The target is the tRNA threonylcarbamoyladenosine biosynthesis protein TsaE from the Patescibacteria group.

Target sequence: MYTVYIMHEVISNSPEETQKYAERIVQALAQIKGTRGTGTIVALQGNLGAGKTVFVKGVAQALGIKETITSPTFVIEKKYTLPAQASWKNLIHIDAYRLESEDELNTLDWSYIATDPNNLIMLEWPEQVGRGVPDRAVWIEFEVVDDTTRKLHIPTSIKLD

Starting nanobody, numbered sequentially along the chain: EVQLQESGGGLVQAGGSLRLSCAASGSIFSIIAAGWYRQAPGKQREVVAVITSRGITSYVDSVKGRFTISRDNAKNTVYLQMNSLKPEDTAVYYCNVYVRSGGRHDEWGKGTLVTVSS

Co-folded model of the target and the binder:
Amino acid sequence: MYTVYIMHEVISNSPEETQKYAERIVQALAQIKGTRGTGTIVALQGNLGAGKTVFVKGVAQALGIKETITSPTFVIEKKYTLPAQASWKNLIHIDAYRLESEDELNTLDWSYIATDPNNLIMLEWPEQVGRGVPDRAVWIEFEVVDDTTRKLHIPTSIKLD
Amino acid sequence: EVQLQESGGGLVQAGGSLRLSCAASGSIFSIIAAGWYRQAPGKQREVVAVITSRGITSYVDSVKGRFTISRDNAKNTVYLQMNSLKPEDTAVYYCNVYVRSGGRHDEWGKGTLVTVSS
Repeated sequence: MYTVYIMHEVISNSPEETQKYAERIVQALAQIKGTRGTGTIVALQGNLGAGKTVFVKGVAQALGIKETITSPTFVIEKKYTLPAQASWKNLIHIDAYRLESEDELNTLDWSYIATDPNNLIMLEWPEQVGRGVPDRAVWIEFEVVDDTTRKLHIPTSIKLD
Repeated sequence: EVQLQESGGGLVQAGGSLRLSCAASGSIFSIIAAGWYRQAPGKQREVVAVITSRGITSYVDSVKGRFTISRDNAKNTVYLQMNSLKPEDTAVYYCNVYVRSGGRHDEWGKGTLVTVSS
């Protein structure tokens, strides 16, 4: 059985707009965080340069991180400790590009990371680890429209009020 | 140790095509993931295209629809088919492979020059 995801589309005309959407999305995720008891997983899908890293920078800025955010492609995983006032304690940025299968998520202590309600997880290349991505994960799809314009496809369950 | 041999670069007129090859050789190894990167004069090296162990590909937008990355695991070779070339594609192109050979590590090619004339 497949689930029909009802997605809405938002348009971003600049990195700054993408980061504003990231802030709104993370605020929405913080509102529903307390209804689970598990980690918050955001699966980021899209072509190279489609804005995934810009989005994570926006999340980081919204959560008060001052460190430079870079893609973890070559190191697979980066963990950032969030300020005490943030809704989560850790931002964990994972790039599955170099993983051979979902089984290799276990080498990152995935079962502990994914189930810890203190963790907000940004997962790039989620299609590489397929079944390893829990059904509860929030999928955001990035599409390049032109040089400055991107589309973000966001589940309608994420309310951008 | 794994060694890479790049080939297929050269001079081509705008609108033309080139096919880059990156042949890996060495003692018992396997290619996990691979990519093509490029560096234009005075610029930083940038990713062009990548392919995963499962054959999933991704491209930088400026080359999408024009370039195709592929791999032949039997020959341990990674390819970049470059069509509809533009002068802005002029760069040194580098192959990167992430290999399992006992441990896991990256190998980088020495680069092959692609020049696209107008």

Every structure and every shift in binding described here was predicted by computation, and none was checked by measurement.

## Trial 1: I32V

The change I32V in the binder's CDR1 left predicted affinity about level. Valine, one carbon smaller than isoleucine, still rested against the target's E100. Nearby, the binder's S53 came to lie against that glutamate too, while the binder's R100 lost its salt bridge to target E104. The extra carbon seemed to matter little, and the starting design remained the parent sequence.

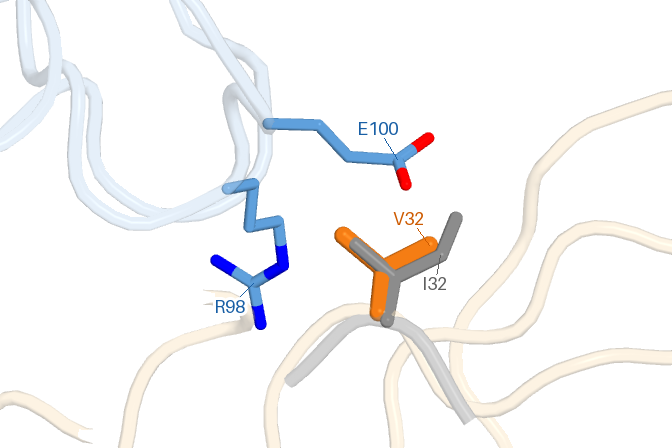
I32V beside target R98 and E100, with the old side chain in gray, the new one in orange and the target's residues in blue. Dashes in these pictures mark polar contacts in a single prediction; the text counts only contacts that most of the models share.

## Trial 2: S53F and I56V

Together, the CDR2 changes S53F and I56V produced a large predicted loss. The binder's S53 had hydrogen bonded to target Q128, and its I56 had leaned on target E127. Phenylalanine replaces a small hydroxyl with a bulky ring that cannot make the same bond, while valine shortens the reach at 56. Either could have been responsible, and the pair could not be placed reliably on the target.

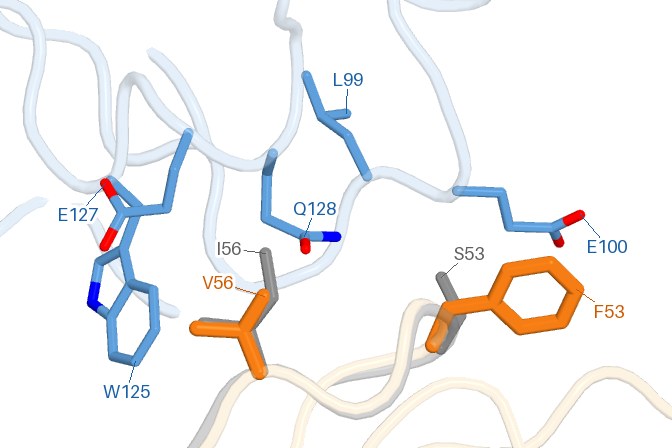
S53F and I56V near target E100, W125, E127 and Q128.

## Trial 3: A33P

With A33P in CDR1, the modelled interface deteriorated sharply. The alanine had sat against the target's Y97, and the binder's next residue, A34, hydrogen bonded to that tyrosine through its backbone. Proline restricts backbone shape and may have disturbed this arrangement in the starting design, but no dependable model of the complex emerged to show it.

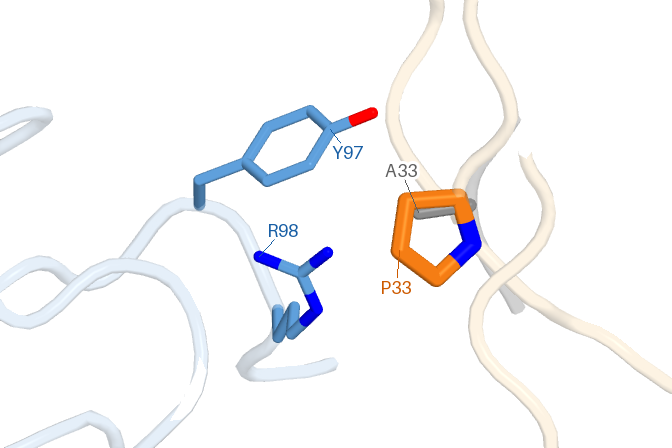
A33P beside target Y97 and R98.

## Trial 4: S58E

Predicted affinity fell with S58E in CDR2. The serine had hydrogen bonded to the backbone of target L48 and nestled against L48 and W125. The glutamate variant's position on the target was uncertain. One plausible reason for the loss is that it brought negative charge toward the target's E127, although the target's positive K52 also lies nearby.

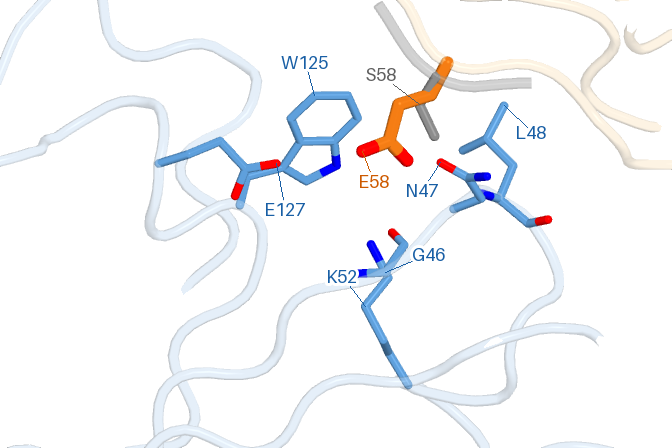
S58E among target L48, K52, W125 and E127.

## Trial 5: S58Y and Y59F

Changing the adjacent CDR2 residues with S58Y and Y59F caused a steep predicted loss. The binder's Y59 had only grazed target N47 and L48, so removing its hydroxyl looked the milder change. Tyrosine at 58 put a large ring where serine had fitted closely against target L48 and W125. Crowding there is a reasonable guess, though neither change was tested alone and no convincing binding mode was found.

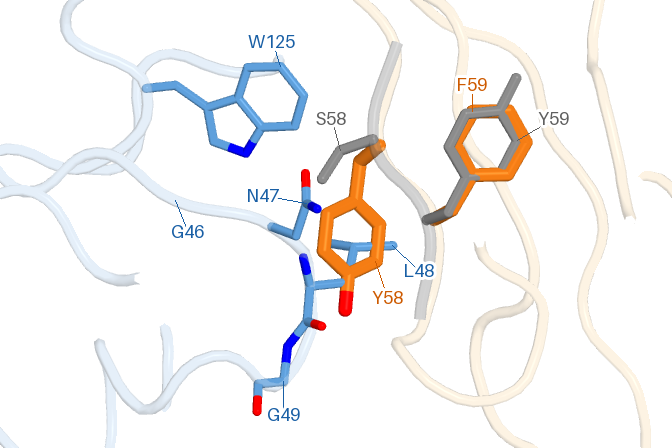
S58Y and Y59F, overlaid on the parent's pose, near target N47, L48 and W125.

## Trial 6: Y98R and D106T

Y98R and D106T, both in CDR3, lowered predicted affinity drastically. The original residues had shared a partner, the target's R98: the binder's tyrosine lay against it and the binder's aspartate formed a salt bridge with it. The changes removed that negative charge and set a positive one beside the target arginine. Lost attraction and new repulsion may both have contributed, but the resulting complex was too uncertain to tell.

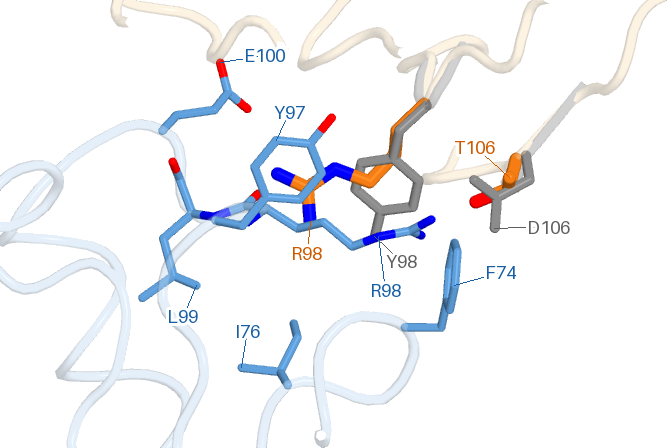
Y98R and D106T, overlaid on the parent's pose, around target F74, Y97 and R98.

## Trial 7: S30K and S58K

The modelled interface improved with S30K in CDR1 and S58K in CDR2. The binder's S30 had made no lasting contact, whereas lysine reached target E100, lay along it and formed a salt bridge. At 58, lysine kept the contacts with target L48 and W125, moved the backbone hydrogen bond from L48 to G46, and added a salt bridge to target E127.

Lysine probably suits position 58 because its slim carbon chain can lie on a hydrophobic surface while its charged tip reaches an acid. The gain came despite that charge approaching the target's K52, and despite the binder's R100 losing its bridge to target E104. Both lysines found partners, so neither could take sole credit. This variant became the parent sequence.

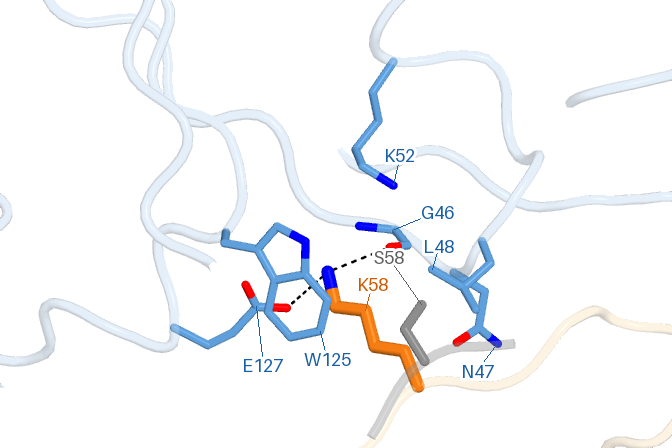
S58K among target G46, L48, K52, W125 and E127.

## Trial 8: Y59V

Y59V in CDR2 made no appreciable difference to predicted affinity. Valine brushed the target's N47 and L48 as lightly as tyrosine had, suggesting that the aromatic ring contributed little to the interface. The parent sequence kept Y59.

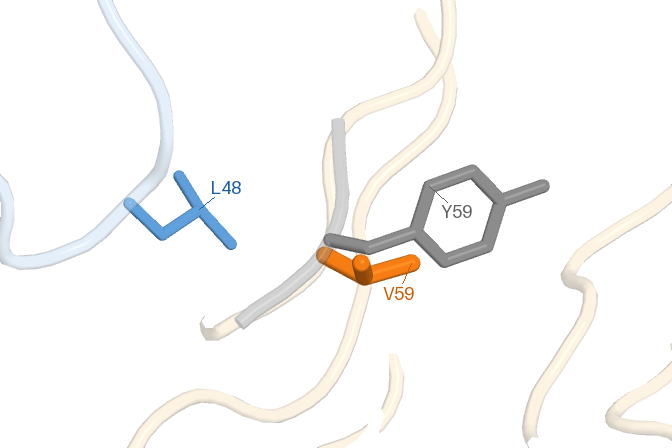
Y59V near target L48.

## Trial 9: V50L

Predicted affinity rose with V50L in CDR2. The valine had sat against a hydrophobic patch formed by the target's L48, Y97 and W125, and leucine touched the same residues. With no new partner to explain the gain, the likeliest reading is that the longer side chain filled the space more snugly. L50 joined K30 and K58 in the parent sequence.

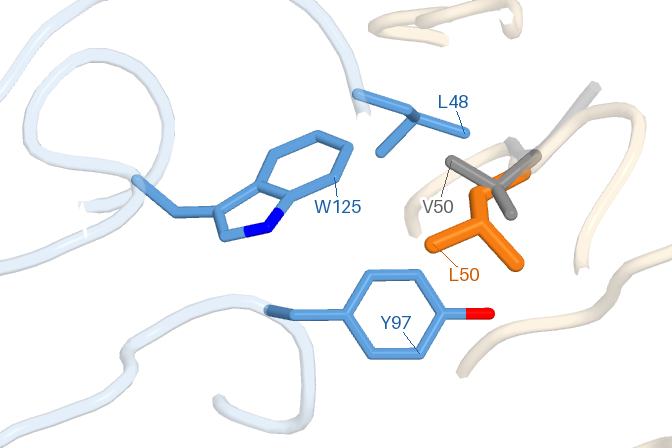
V50L against target L48, Y97 and W125.

## Trial 10: R104L and D106V

A large predicted loss followed the CDR3 changes R104L and D106V. The binder's R104 had formed salt bridges with target E100 and E104, while its D106 paired with target R98 and touched F74. Leucine and valine cannot replace those charge pairs, which probably explains why the variant had no well-defined place on the target. This pair and the one in trial 6 both removed D106, but neither isolated its contribution.

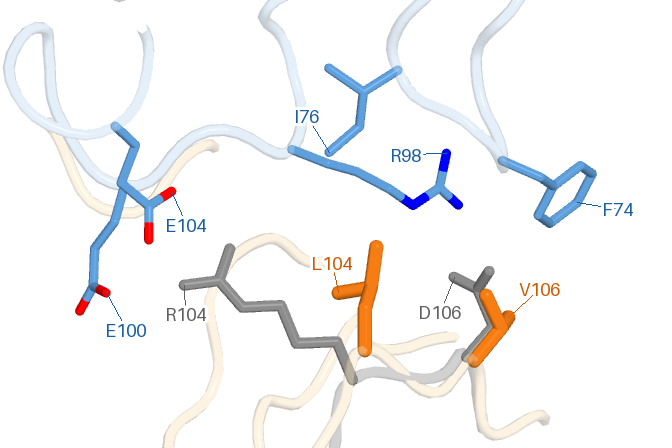
R104L and D106V, overlaid on the parent's pose, near target F74, R98, E100 and E104.

## Trial 11: L50E

L50E in CDR2 made predicted affinity decrease steeply. Glutamate still touched the target's L48, Y97 and W125, but it put a charge into a hydrophobic patch, where shedding water is likely to be costly. Elsewhere, the binder's K30 no longer lay against target E100, though its R104 now did, and the binder's Y59 lost a backbone hydrogen bond to target N47. Valine, leucine and glutamate all had the same neighbors at position 50, so the character of the side chain appeared to matter more than contact alone.

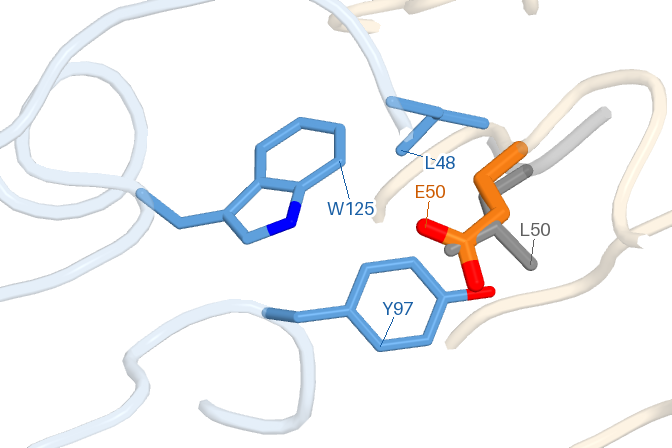
L50E against target L48, Y97 and W125.

## Trial 12: A34D

The modelled interface deteriorated badly with A34D in CDR1. The alanine had hydrogen bonded to target Y97 through its backbone, which aspartate could in principle also do. The trouble may instead have been fitting a larger, charged side chain into a space that had held only a methyl group. No trustworthy arrangement of the complex was available to confirm this.

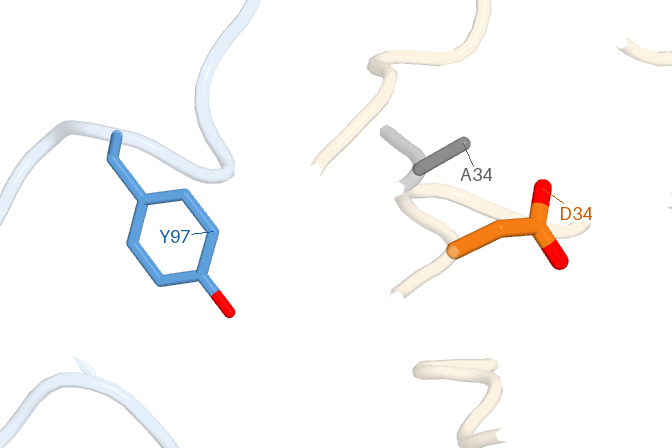
A34D beside target Y97.

## Trial 13: L50V and T52M

Combining L50V and T52M in CDR2 brought a heavy predicted loss, and the binding geometry became uncertain. The binder's T52 had fitted against target Y97, W125 and Q128 and hydrogen bonded to Q128. Methionine is longer and lacks the hydroxyl. Returning to valine at 50 presumably gave up the gain from trial 9, but that sequence had been a workable parent before T52M was added, which pointed to methionine as the main problem.

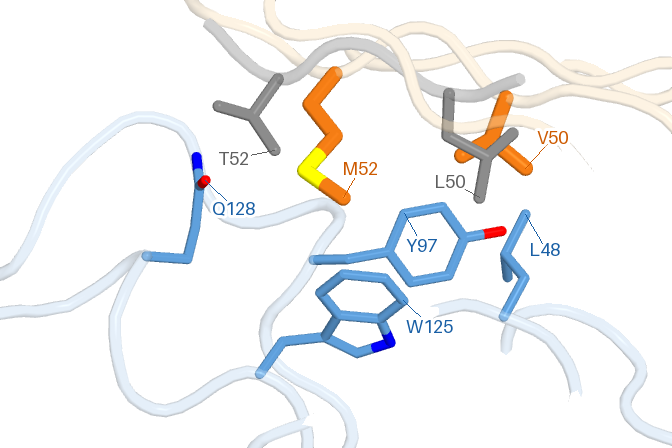
L50V and T52M near target L48, Y97, W125 and Q128.

## Trial 14: A33P and Y59R

Predicted affinity increased with A33P in CDR1 and Y59R in CDR2. Proline kept alanine's contact with target Y97 and also reached target R98. Arginine retained the backbone hydrogen bond from position 59 to target N47, with no salt bridge of its own. The binder's framework residue V60 settled against target L48, while its S53 and D106 stopped resting on target E100 and F74, respectively.

A33P alone had caused a large predicted loss in trial 3. Here it came with R59, in a sequence already carrying K30, L50 and K58, so its effect seems to depend on context. The contacts did not explain the reversal or show which change drove the gain. Both entered the parent sequence.

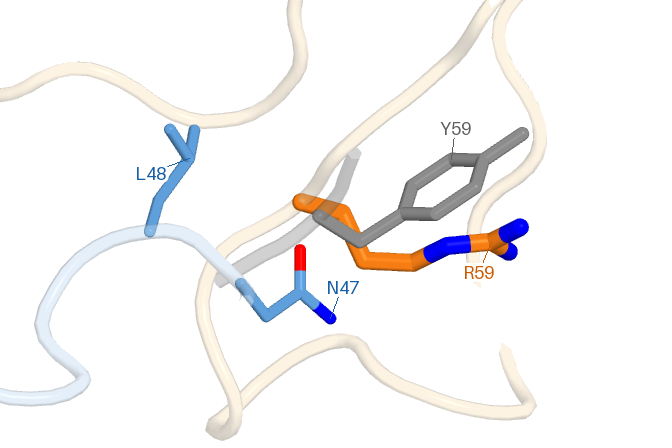
Y59R beside target N47 and L48.

## Trial 15: I32D

I32D in CDR1 sent predicted affinity far down. Isoleucine had rested on the target's E100, as valine did in trial 1. Aspartate removed that nonpolar contact and would have put one negative charge next to another. Repulsion is a natural explanation, though the variant could not be positioned with any certainty.

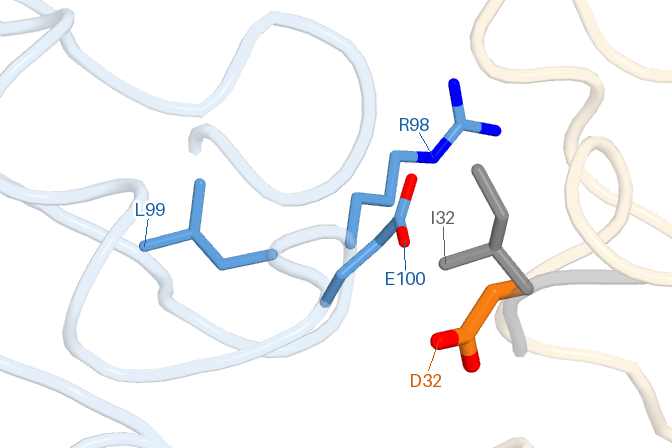
I32D, overlaid on the parent's pose, near target R98, L99 and E100.

## Trial 16: A34P and S53D

The pair A34P in CDR1 and S53D in CDR2 gave a severe predicted loss. Proline has no backbone amide hydrogen to donate, which threatened the bond from the binder's A34 to target Y97. The binder's S53 had hydrogen bonded to target Q128 and the backbone of target E100, and aspartate would bring a like charge close to that glutamate. No credible complex formed in the model, and either change could have been enough.

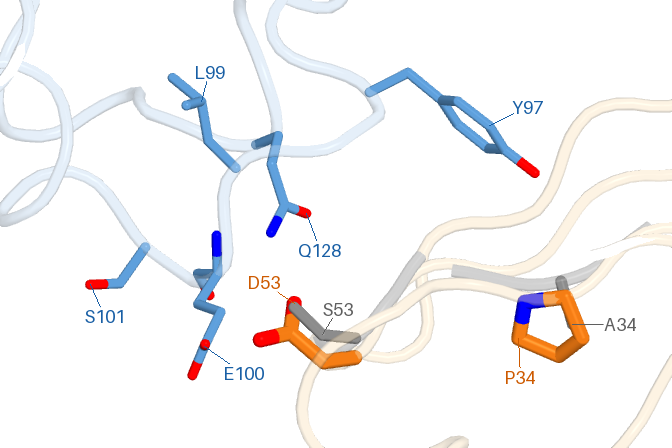
A34P and S53D, overlaid on the parent's pose, near target Y97, E100 and Q128.

## Trial 17: I32N and K58W

Predicted affinity dropped a long way with I32N in CDR1 and K58W in CDR2. Asparagine made the contact with target E100 polar. Tryptophan gave up the lysine's salt bridge to target E127 and its side-chain reach toward the G46 backbone, adding a rigid ring where a flexible chain had run past target N47, L48 and W125. That echoed the tyrosine in trial 5, but both aromatic substitutions came with a second change and left the binder's placement unresolved.

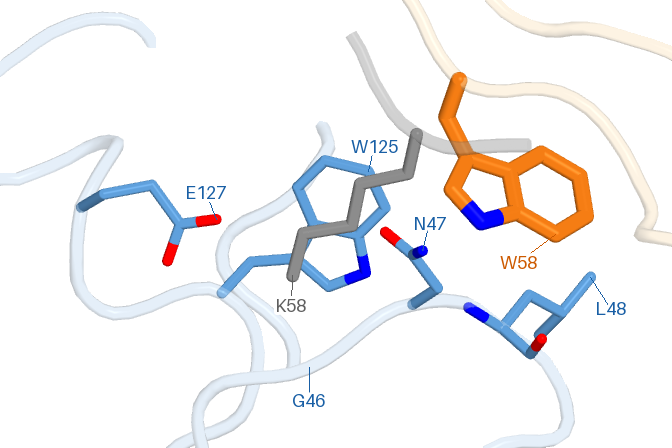
K58W among target G46, N47, L48, W125 and E127.

## Trial 18: I32D and I51T

When I32D in CDR1 was paired with I51T in CDR2, the modelled interface deteriorated greatly and no reliable fit was found. Aspartate again replaced the nonpolar residue facing target E100, while the binder's I51 had made only glancing contact with target Y97. Since I32D alone had produced a large predicted loss, the result said little about threonine except that it offered no rescue.

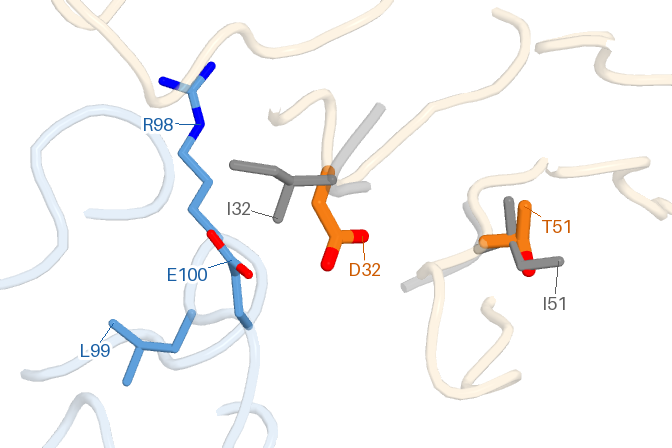
I32D and I51T, overlaid on the parent's pose, near target R98, L99 and E100.

## What the predictions favor

The best design overall came from trial 14 and carried S30K, A33P, V50L, S58K and Y59R. Its interface was modelled with confidence, and its predicted affinity was far above that of the starting nanobody.

Final sequence: EVQLQESGGGLVQAGGSLRLSCAASGSIFKIIPAGWYRQAPGKQREVVALITSRGITKRVDSVKGRFTISRDNAKNTVYLQMNSLKPEDTAVYYCNVYVRSGGRHDEWGKGTLVTVSS

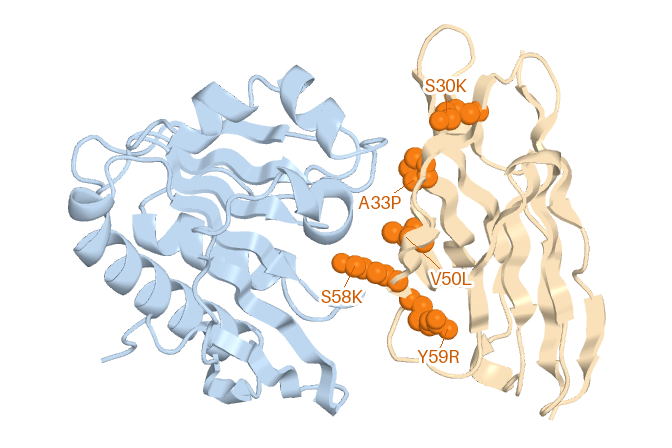
The final complex, with the target in pale blue, the binder in pale orange and the side chains that differ from the start as orange spheres.

The predictions favor a hydrophobic center surrounded by matched charges. Against the target's L48, Y97 and W125, binder position 50 did best with leucine. Beside it, the favored residues are small: alanine at 34, whose backbone bonds to target Y97, and threonine and serine at 52 and 53, which hydrogen bond to target Q128.

Around that center, the target's acids call for positive partners. In the final model, the binder's K30, R100 and R104 paired with target E100, its R104 also with E104, its R54 with E102, and its K58 with E127. The target's R98 calls for the opposite charge, supplied by the binder's D106 with Y98 alongside. Binder position 32 suits a nonpolar isoleucine or valine. Position 59 tolerated quite different side chains, and proline at 33 was favorable only in combination.

The predictions argue against acids at binder positions 32, 34, 50 and 58, and against a long side chain such as methionine at 52. On the weaker evidence of paired changes, they also disfavor aromatic rings at 53 and 58, aspartate at 53, proline at 34, and removing the salt bridges made by CDR3.